# Substitutions in a minibinder against a DUF1330 domain-containing protein

## The target and its site

What is the target? It is a DUF1330 domain-containing protein from Alphaproteobacteria, and the sequence used here may be one domain of it. "DUF" stands for "domain of unknown function."

Target sequence: MAAYVIIMREESIQDQEALAEYMRRAMESPFNPKMKILAFYGASETTEGKAPDGVVIMEFPTMEDAKEWYDSPHYREARKFRHKAAPNRDIFVEGFVMPTA

Where does the binder sit? The site combines target helix residues such as L19, M23 and M27, strand residues such as R9, K36, F40 and E59, and loop residues such as F31, P33 and Y41. It is largely greasy and aromatic, with charged residues among the hydrophobic ones.

What is the starting point? It is an 81-residue minibinder that meets the target with its second and third helices. On helix 2, L34 lies against target F40, Q41 and D42 engage target K36, and I44 and Y48 cover target F31. On helix 3, Y62 and V65 also meet F31, F72 and F76 reach F40, and N80 hydrogen-bonds to target R9.

Starting binder: PSEEDKQEALRYLEAAQRRLREAMENGAPANAILRIASVVQDKINQYYEELDDDPEVQKAVYRAVRVLGKAFMYVFALLNQ

Computed backbone of the complex, before any changes:
């Protein structure tokens, strides 16, 4: 079953140098053929509750694949800077099989 | 895979990453970059899975991967600073 990783930045960027370091490390990321980015800080509207500052949505073939990426040595170090730059909520969500036609 | 399938993969990968590269060079807005990046991502995943043992296709895939990464960083900078 597909897995989704949802990264919600809860507040505006508080540490621009940490953001820059995250960006440098993200540019050095190994290719991951299992990751598909579905949304990347696109325009959003919040109809209920507190609006996040930005949202990323990724799809992986399985929960195990998503967790393997998230806890990979390179990303484990990089995400520390993303979390230092602003408060975030990082969420794993199990999906379901969708018709392909 | 047939030689026709290989040549098709090379054409689509090159065209997709060129379109993405040119959009960034021309200062396209973030939503336009993301629409093109989605096409590049789909072509990468398709041809990486289907033709992964061909050295020429592998080179084209990894070139497209680099451009895709630059596109996401370009958009990230526009939308988060």
């Amino acid at each position: 079953m597909a897995a989704y990783v949802i990264i919600m930045r809860e507040e505006s960027i508080q540490d621009q140098e940490a953001l820059a370091e995250y960006m440098r490390r993200a540019m050095e990321s190994p290719f991951n053929p299992k990751m598909k980015i579905l949304a990347f800080y696109g325009a959003s509207e919040t109809t209920e509750g507190k609006a996040p500052d930005g949202v990323v949505i990724m799809e992986f073939p399985t929960m195990e694949d998503a967790k393997e990426w998230y806890d990979s040595p390179h990303y484990r170090e990089a995400r520390k800077f993303r979390h230092k730059a602003a408060p975030n909520r990082d969420i794993f969500v199990e999906g379901f099989v969708m018709p392909t036609a | 895979p047939s030689e026709e399938d290989k040549q098709e993969a090379l054409r689509y990968l090159e065209a997709a990453q060129r379109r993405l590269r040119e959009a960034m060079e021309n200062g396209a807005p973030a939503n336009a970059i993301l629409r093109i990046a989605s096409v590049v991502q789909d072509k990468i995943n398709q041809y990486y899975e289907e033709l992964d043992d061909d050295p020429e296709v592998q080179k084209a895939v990894y070139r497209a991967v680099r451009v895709l990464g630059k596109a996401f960083m370009y958009v990230f900078a526009l939308l988060n600073q």

Every structure here is modelled, and the direction of each change in binding is a computed prediction that no experiment has confirmed. Each mutant carries one substitution in the binder and is compared with the baseline, the best design so far.

## Y62W

What happens when Y62, on helix 3, becomes tryptophan? In the baseline, the tyrosine ring rests against target F31.

Result: the mutant is less likely to bind, by the model, and the baseline stays as it was. W62 still lies against F31, so the listed contacts don't explain the loss. Tryptophan is larger than tyrosine and lacks its hydroxyl, and either difference may matter.

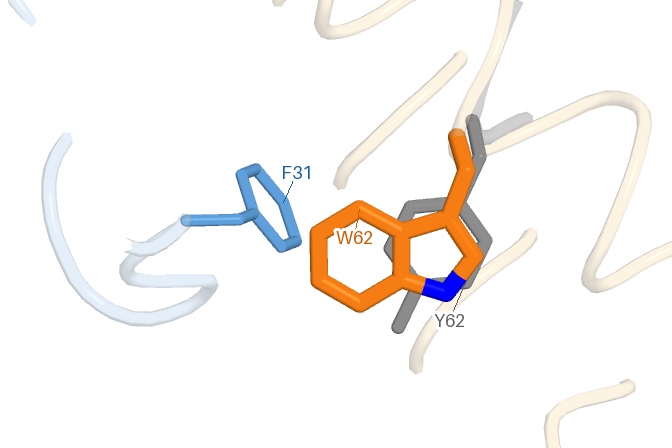
Close-up of Y62W, with the old side chain in gray, the new one in orange and target residue F31 in blue. In every panel, a dashed line is a polar contact in that particular model; the discussion ignores those that don't recur across predictions.

## F72M

Can a flexible chain replace the ring of F72? This helix 3 residue sits against target I37 and F40.

Result: predicted affinity is lower, and F72 is kept. M72 touches the same two target residues, so the contact list shows no difference. Methionine is hydrophobic but not aromatic, and the lost ring is a plausible cause, since F40 is itself aromatic.

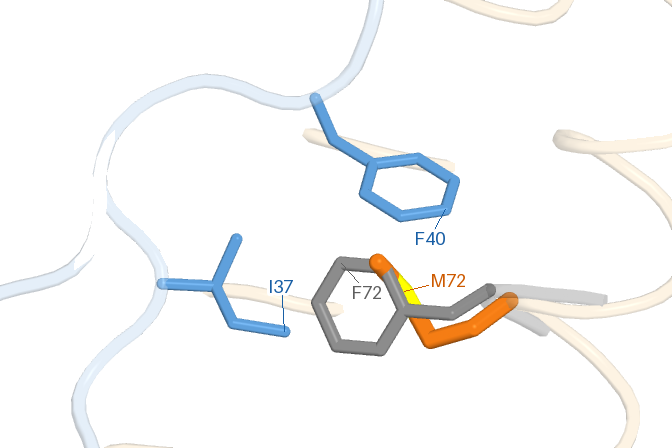
Close-up of F72M, with target residues I37 and F40.

## L79K

What does a positive charge do at position 79, near the end of helix 3? The baseline's L79 makes hydrophobic contact with target Y41.

Result: the mutant is more likely to bind, by the model, and K79 is carried into the new baseline. K79 stays against Y41, and its side chain adds a hydrogen bond to that residue's backbone. Lysine can offer both a greasy stem and a polar tip, which probably suits this spot. Contacts also change on helix 2: I44 moves from target F31 to P33, N45 gains a hydrogen bond to the backbone of P33, Y48 trades F31 for K34, and L34 loses F40. How much these shifts contribute is unclear.

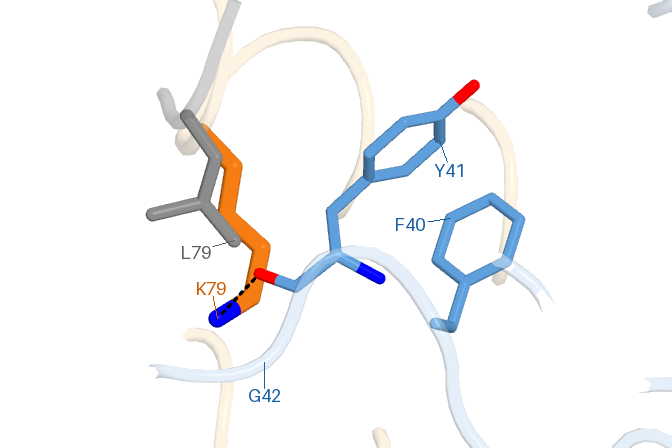
Close-up of L79K, with target residues F40, Y41 and G42.

## N80D

Would an acid serve better than an amide beside target R9? N80, next to the new lysine on helix 3, hydrogen-bonds to that arginine.

Result: predicted affinity is lower, so N80 remains. D80 does form a salt bridge with R9 and touches target L19, but it also comes close to target D53, which has the same charge. K79 loses its hydrogen bond to the backbone of Y41 as well. Repulsion between the two acids may offset the attraction to R9, though the contacts can't settle this.

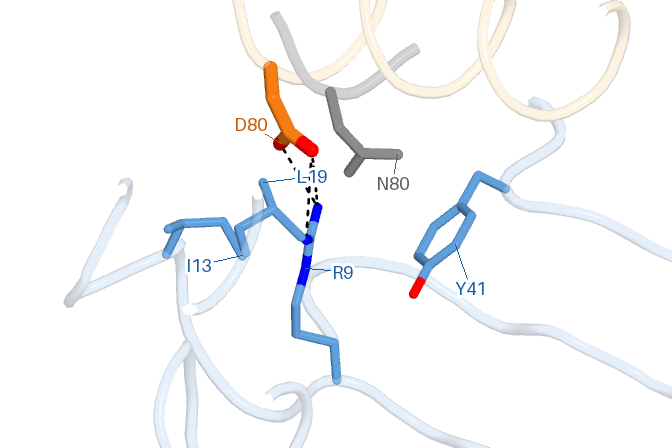
Close-up of N80D, with target residues R9, I13, L19 and Y41.

## V61A

How much does the side chain of V61 matter? This helix 3 residue only grazes target P33 in the baseline.

Result: the mutant is far less likely to bind, by the model, and V61 stays. A61 has no steady contact with the target. Losing so slight a touch hardly accounts for so large a drop. Valine's bulk may instead help to support the binder's own shape, but the target contacts can't show that.

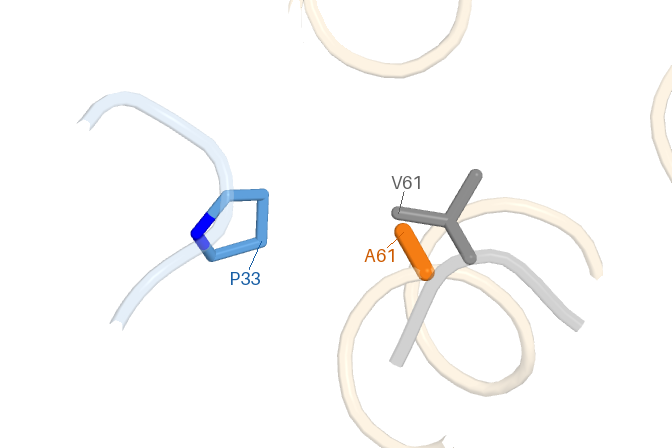
Close-up of V61A, with target residue P33.

## K70F

What if the charged chain of K70 gives way to an aromatic ring? On helix 3, K70 lies along target M27.

Result: predicted affinity falls sharply, and the baseline keeps K70. F70 makes only marginal contact with M27, despite being hydrophobic. A bulky, uncharged ring seems to suit this position less well than a long, charged chain.

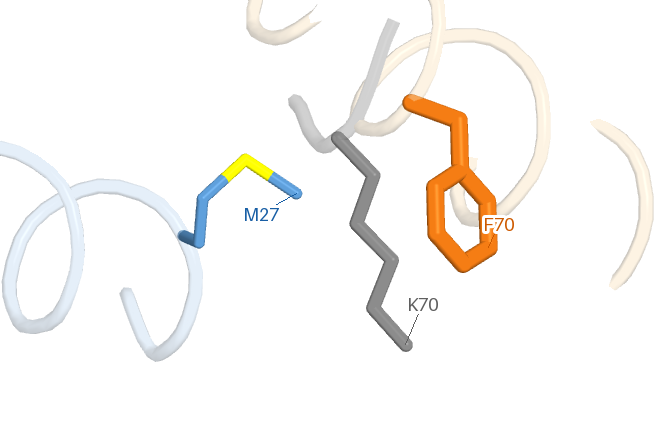
Close-up of K70F, with target residue M27.

## Y62K

Can position 62 take a lysine? In the current baseline, Y62 rests on target P33.

Result: the mutant is far less likely to bind, by the model, and Y62 is retained. K62 finds no steady partner on the target. On helix 2, I44 returns from target P33 to F31, while N45 loses its hydrogen bond to the backbone of P33 and Y48 loses K34. A charged, non-aromatic chain is probably a poor replacement for tyrosine beside proline and phenylalanine.

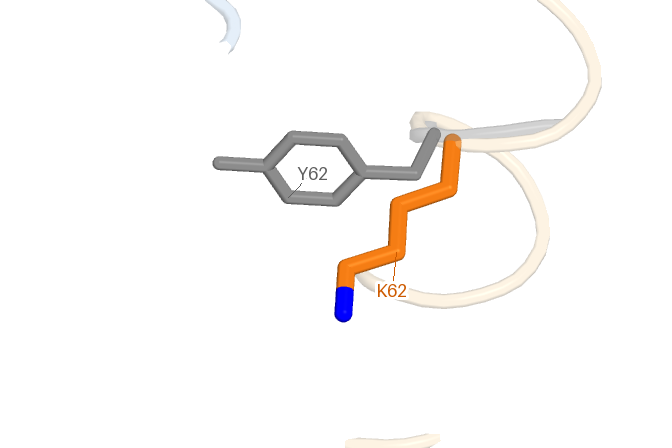
Close-up of Y62K, with the old binder laid onto the new pose and no target residue close enough to be drawn.

## F76V

Does position 76 need a large side chain? F76, on helix 3, touches target L19, Y22, M23, F40 and Y41.

Result: predicted affinity is lower, and F76 stays in the baseline. V76 keeps four of those contacts and loses Y22. The pose also shifts: L34 regains target F40, I44 and Y48 go back to F31, and the helix 2 contacts with P33 and K34 disappear. Valine is smaller and has no ring, so it probably fills this greasy area less completely.

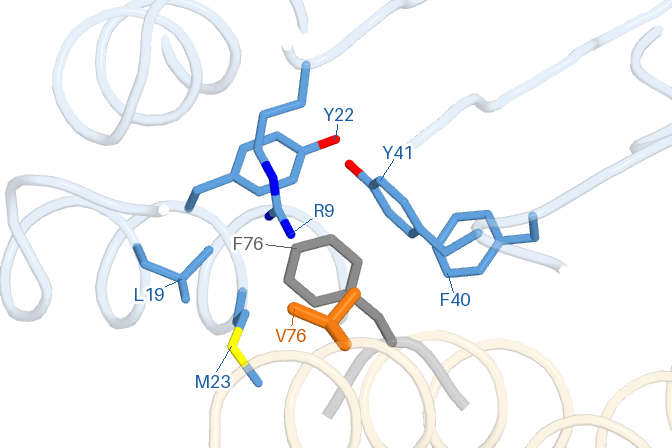
Close-up of F76V, with target residues R9, L19, Y22, M23, F40 and Y41.

## N45R

What can a longer, positively charged chain do at position 45? N45, on helix 2, makes a side-chain hydrogen bond to the backbone of target P33.

Result: the mutant is more likely to bind, by the model, so R45 joins K79 in the new baseline. R45 forms a salt bridge with target E59, hydrogen-bonds to the backbones of K34 and E59, and lies against K34, K36 and P61. It also sits close to the like charge of K36. The attraction to E59 and the longer reach probably outweigh that repulsion. Elsewhere, L68 now touches target F31.

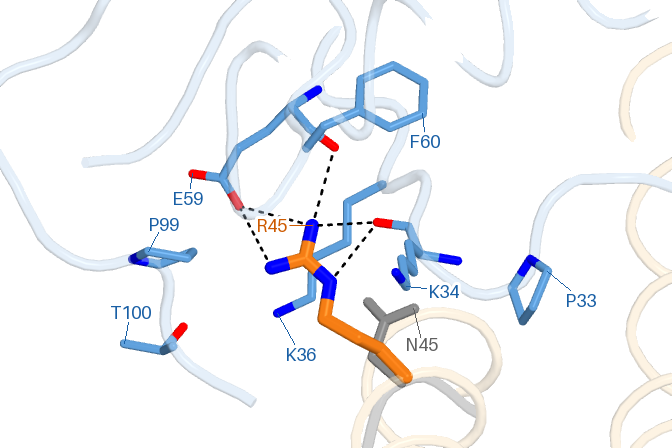
Close-up of N45R, with target residues P33, K34, K36, E59, F60, P99 and T100.

## N80D, with R45 in place

Does the acid at position 80 fare differently on the new baseline? N80 still hydrogen-bonds to target R9.

Result: predicted affinity is again lower, and N80 is kept. This time D80 makes no steady contact with the target at all. L68 also loses F31, and F76 loses Y22. A negative charge seems unwelcome here whether or not it pairs with R9, although the contacts don't make the reason plain.

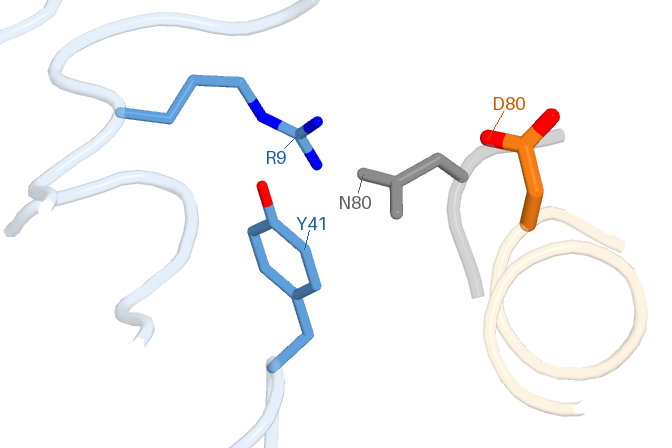
Close-up of N80D on the baseline with R45, with target residues R9 and Y41.

## V65A

What follows from trimming V65 to alanine? This helix 3 residue sits against target F31 and P33.

Result: the mutant is more likely to bind, by the model, and A65 enters the baseline alongside K79 and R45. A65 gives up P33 but still touches F31, and its backbone now hydrogen-bonds to the backbone of F31. Around it, Q41 reaches F31, Y62 reaches P30, and the side chain of R66 hydrogen-bonds to the backbone of E28. R45 moves off K36. The smaller side chain may allow a closer approach to the loop.

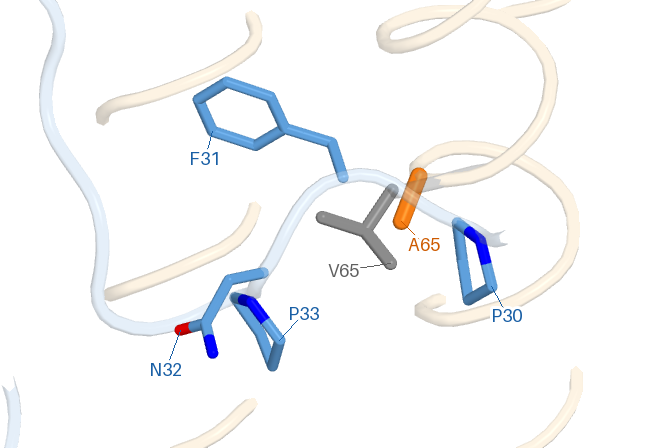
Close-up of V65A, with target residues P30, F31, N32 and P33.

## L68D

Can L68 be exchanged for a short acid? On helix 3, L68 makes hydrophobic contact with target F31.

Result: predicted affinity drops sharply, and L68 stays. D68 has no steady contact with the target. Q41 loses F31, I44 swaps P33 for F31, and R45 draws close to K36 again while losing its hydrogen bond to the backbone of K34. Placing a charge where a greasy chain met an aromatic ring is the likely cost.

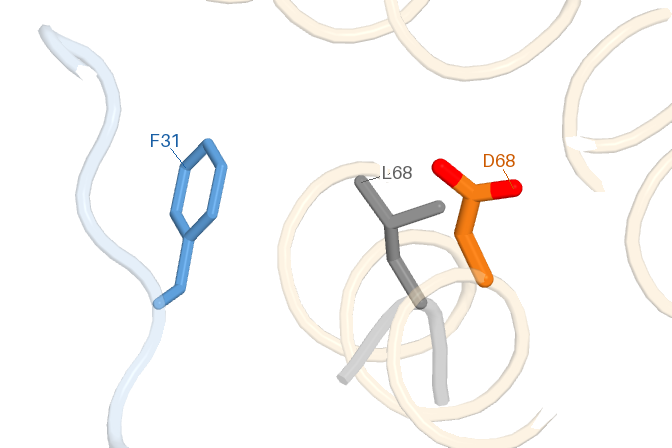
Close-up of L68D, with target residue F31.

## E49Y

Does an aromatic ring help at position 49? E49, on helix 2, brushes target P61 at most.

Result: the model sees practically no difference, and the baseline is unchanged. Y49 lies against target P61 and A101, while M73 loses its contact with M23. The extra contact at the edge may simply be worth little.

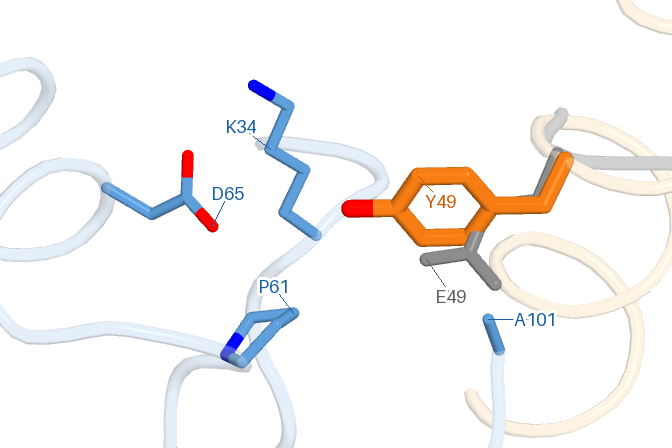
Close-up of E49Y, with target residues K34, P61, D65 and A101.

## L68E

Would a longer acid be tolerated at position 68? The residue replaced is again L68, which rests on target F31.

Result: the mutant is far less likely to bind, by the model, and the leucine is retained. E68, like D68, has no steady target contact. Q41 again loses F31, I44 again moves from P33 to F31, and R45 now hydrogen-bonds to the backbones of N32 and M35 rather than K34. The extra length doesn't rescue the acid, so its charge is the probable problem.

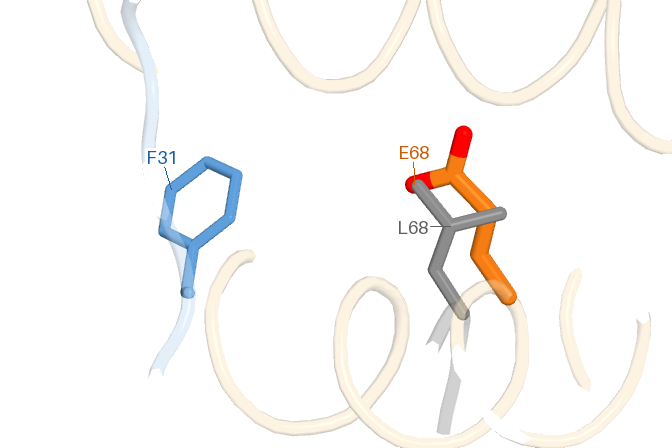
Close-up of L68E, with target residue F31.

## N80L

What if position 80 becomes hydrophobic? N80 hydrogen-bonds to target R9.

Result: predicted affinity is essentially level, and N80 stays. L80 gives up the bond to R9 and lies against target L19 instead, while M73 loses M23. The greasy contact may make up for the lost polar one, which suggests that the bond to R9 is not indispensable.

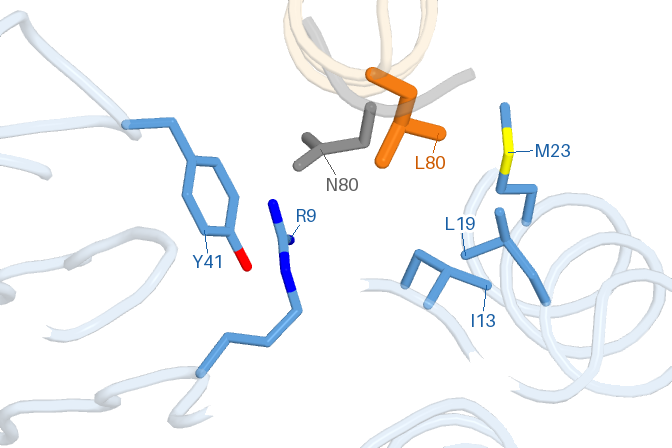
Close-up of N80L, with target residues R9, I13, L19, M23 and Y41.

## K70R

Does it matter which positively charged residue sits at position 70? In this baseline, K70 has only fleeting contact with target M27.

Result: the two designs come out about equal in predicted binding, and K70 is kept. R70 makes fuller contact with M27. Both side chains are long and positively charged, which probably explains why the exchange is tolerated.

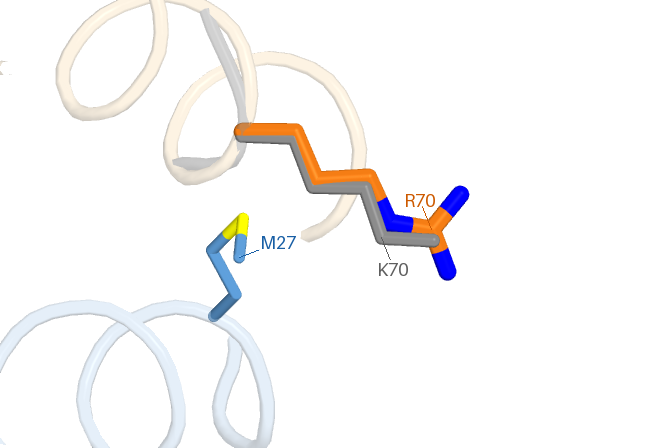
Close-up of K70R, with target residue M27.

## Q81F

Can the binder's last residue add a useful hydrophobic contact? Q81, in a loop, just reaches target Q16 and L19.

Result: no meaningful change is predicted, and Q81 remains. F81 settles against target L19, A20 and M23, and R45 moves back near K36. Here too, more contact doesn't bring a predicted gain, and the contacts don't say why.

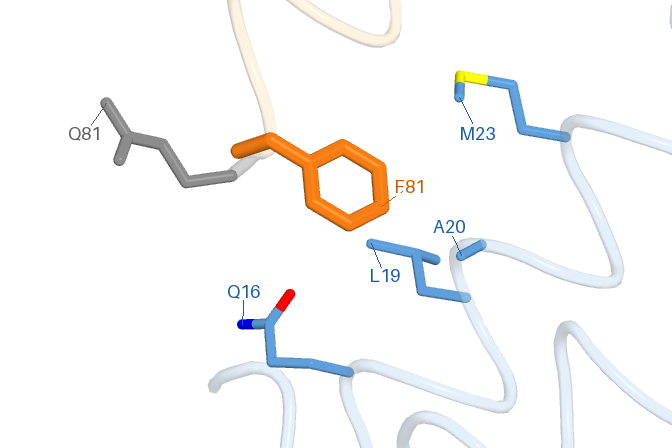
Close-up of Q81F, with target residues Q16, L19, A20 and M23.

## V61L

Is there room for a larger side chain at position 61? V61 makes only slight contact with target P33.

Result: the mutant is far less likely to bind, by the model, and V61 stays. L61 does reach target F31, but Q41 loses F31, I44 moves from P33 to F31, and R45 loses K34. Leucine is bulkier than valine and may disturb the surrounding fit.

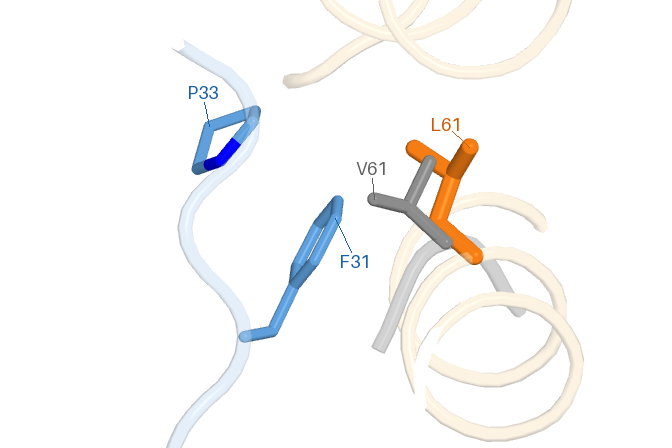
Close-up of V61L, with target residues F31 and P33.

## M73V

Can a smaller, branched side chain stand in for M73? On helix 3, M73 meets target M23, A26 and M27.

Result: predicted affinity is much the same, and M73 is kept. V73 touches the same three target residues, while R45 again comes near K36. Both side chains are hydrophobic, which is probably what this position mainly asks for.

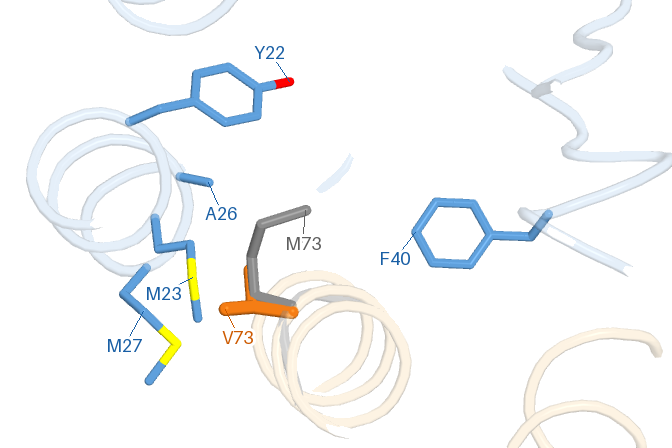
Close-up of M73V, with target residues Y22, M23, A26, M27 and F40.

## The final design

Which design is best overall? It is the baseline carrying L79K, N45R and V65A, and the model rates it far more likely to bind than the starting design.

Final binder: PSEEDKQEALRYLEAAQRRLREAMENGAPANAILRIASVVQDKIRQYYEELDDDPEVQKAVYRAARVLGKAFMYVFALKNQ

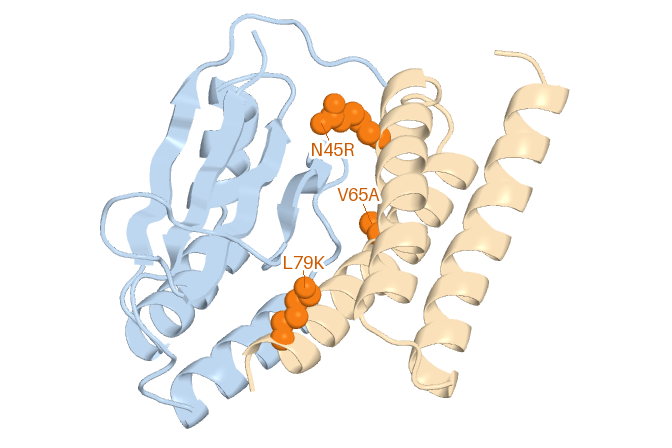
The whole final complex, with the target in pale blue, the binder in pale orange and the side chains that differ from the start as orange spheres.

## What this target wants from a binder

Which positions carry the interface? The predictions favor a greasy, partly aromatic face on helix 3. Tyrosine is preferred at 62 over tryptophan or lysine, phenylalanine at 72 over methionine, and phenylalanine at 76 over valine. Position 68 wants leucine rather than an acid, because it faces target F31. Position 73 accepts methionine or valine.

Where does size matter? Alanine at 65 is favored over valine beside the target's F31 loop. At 61, valine is strongly preferred to both alanine and leucine, though its slight contact with the target leaves the reason open.

Where does polarity help? Lysine at 79 is favored beside target Y41, and arginine at 45 can pair with target E59. Position 70 accepts lysine or arginine but not phenylalanine. At 80, asparagine and leucine are predicted to do about equally well, while aspartate does worse despite the nearby R9.

What is best avoided? The predictions speak against acids at 68 and 80, and against losing the aromatic rings at 62, 72 and 76. They also caution against counting contacts as gains: added rings at 49 and 81 touch more of the target without improving predicted binding.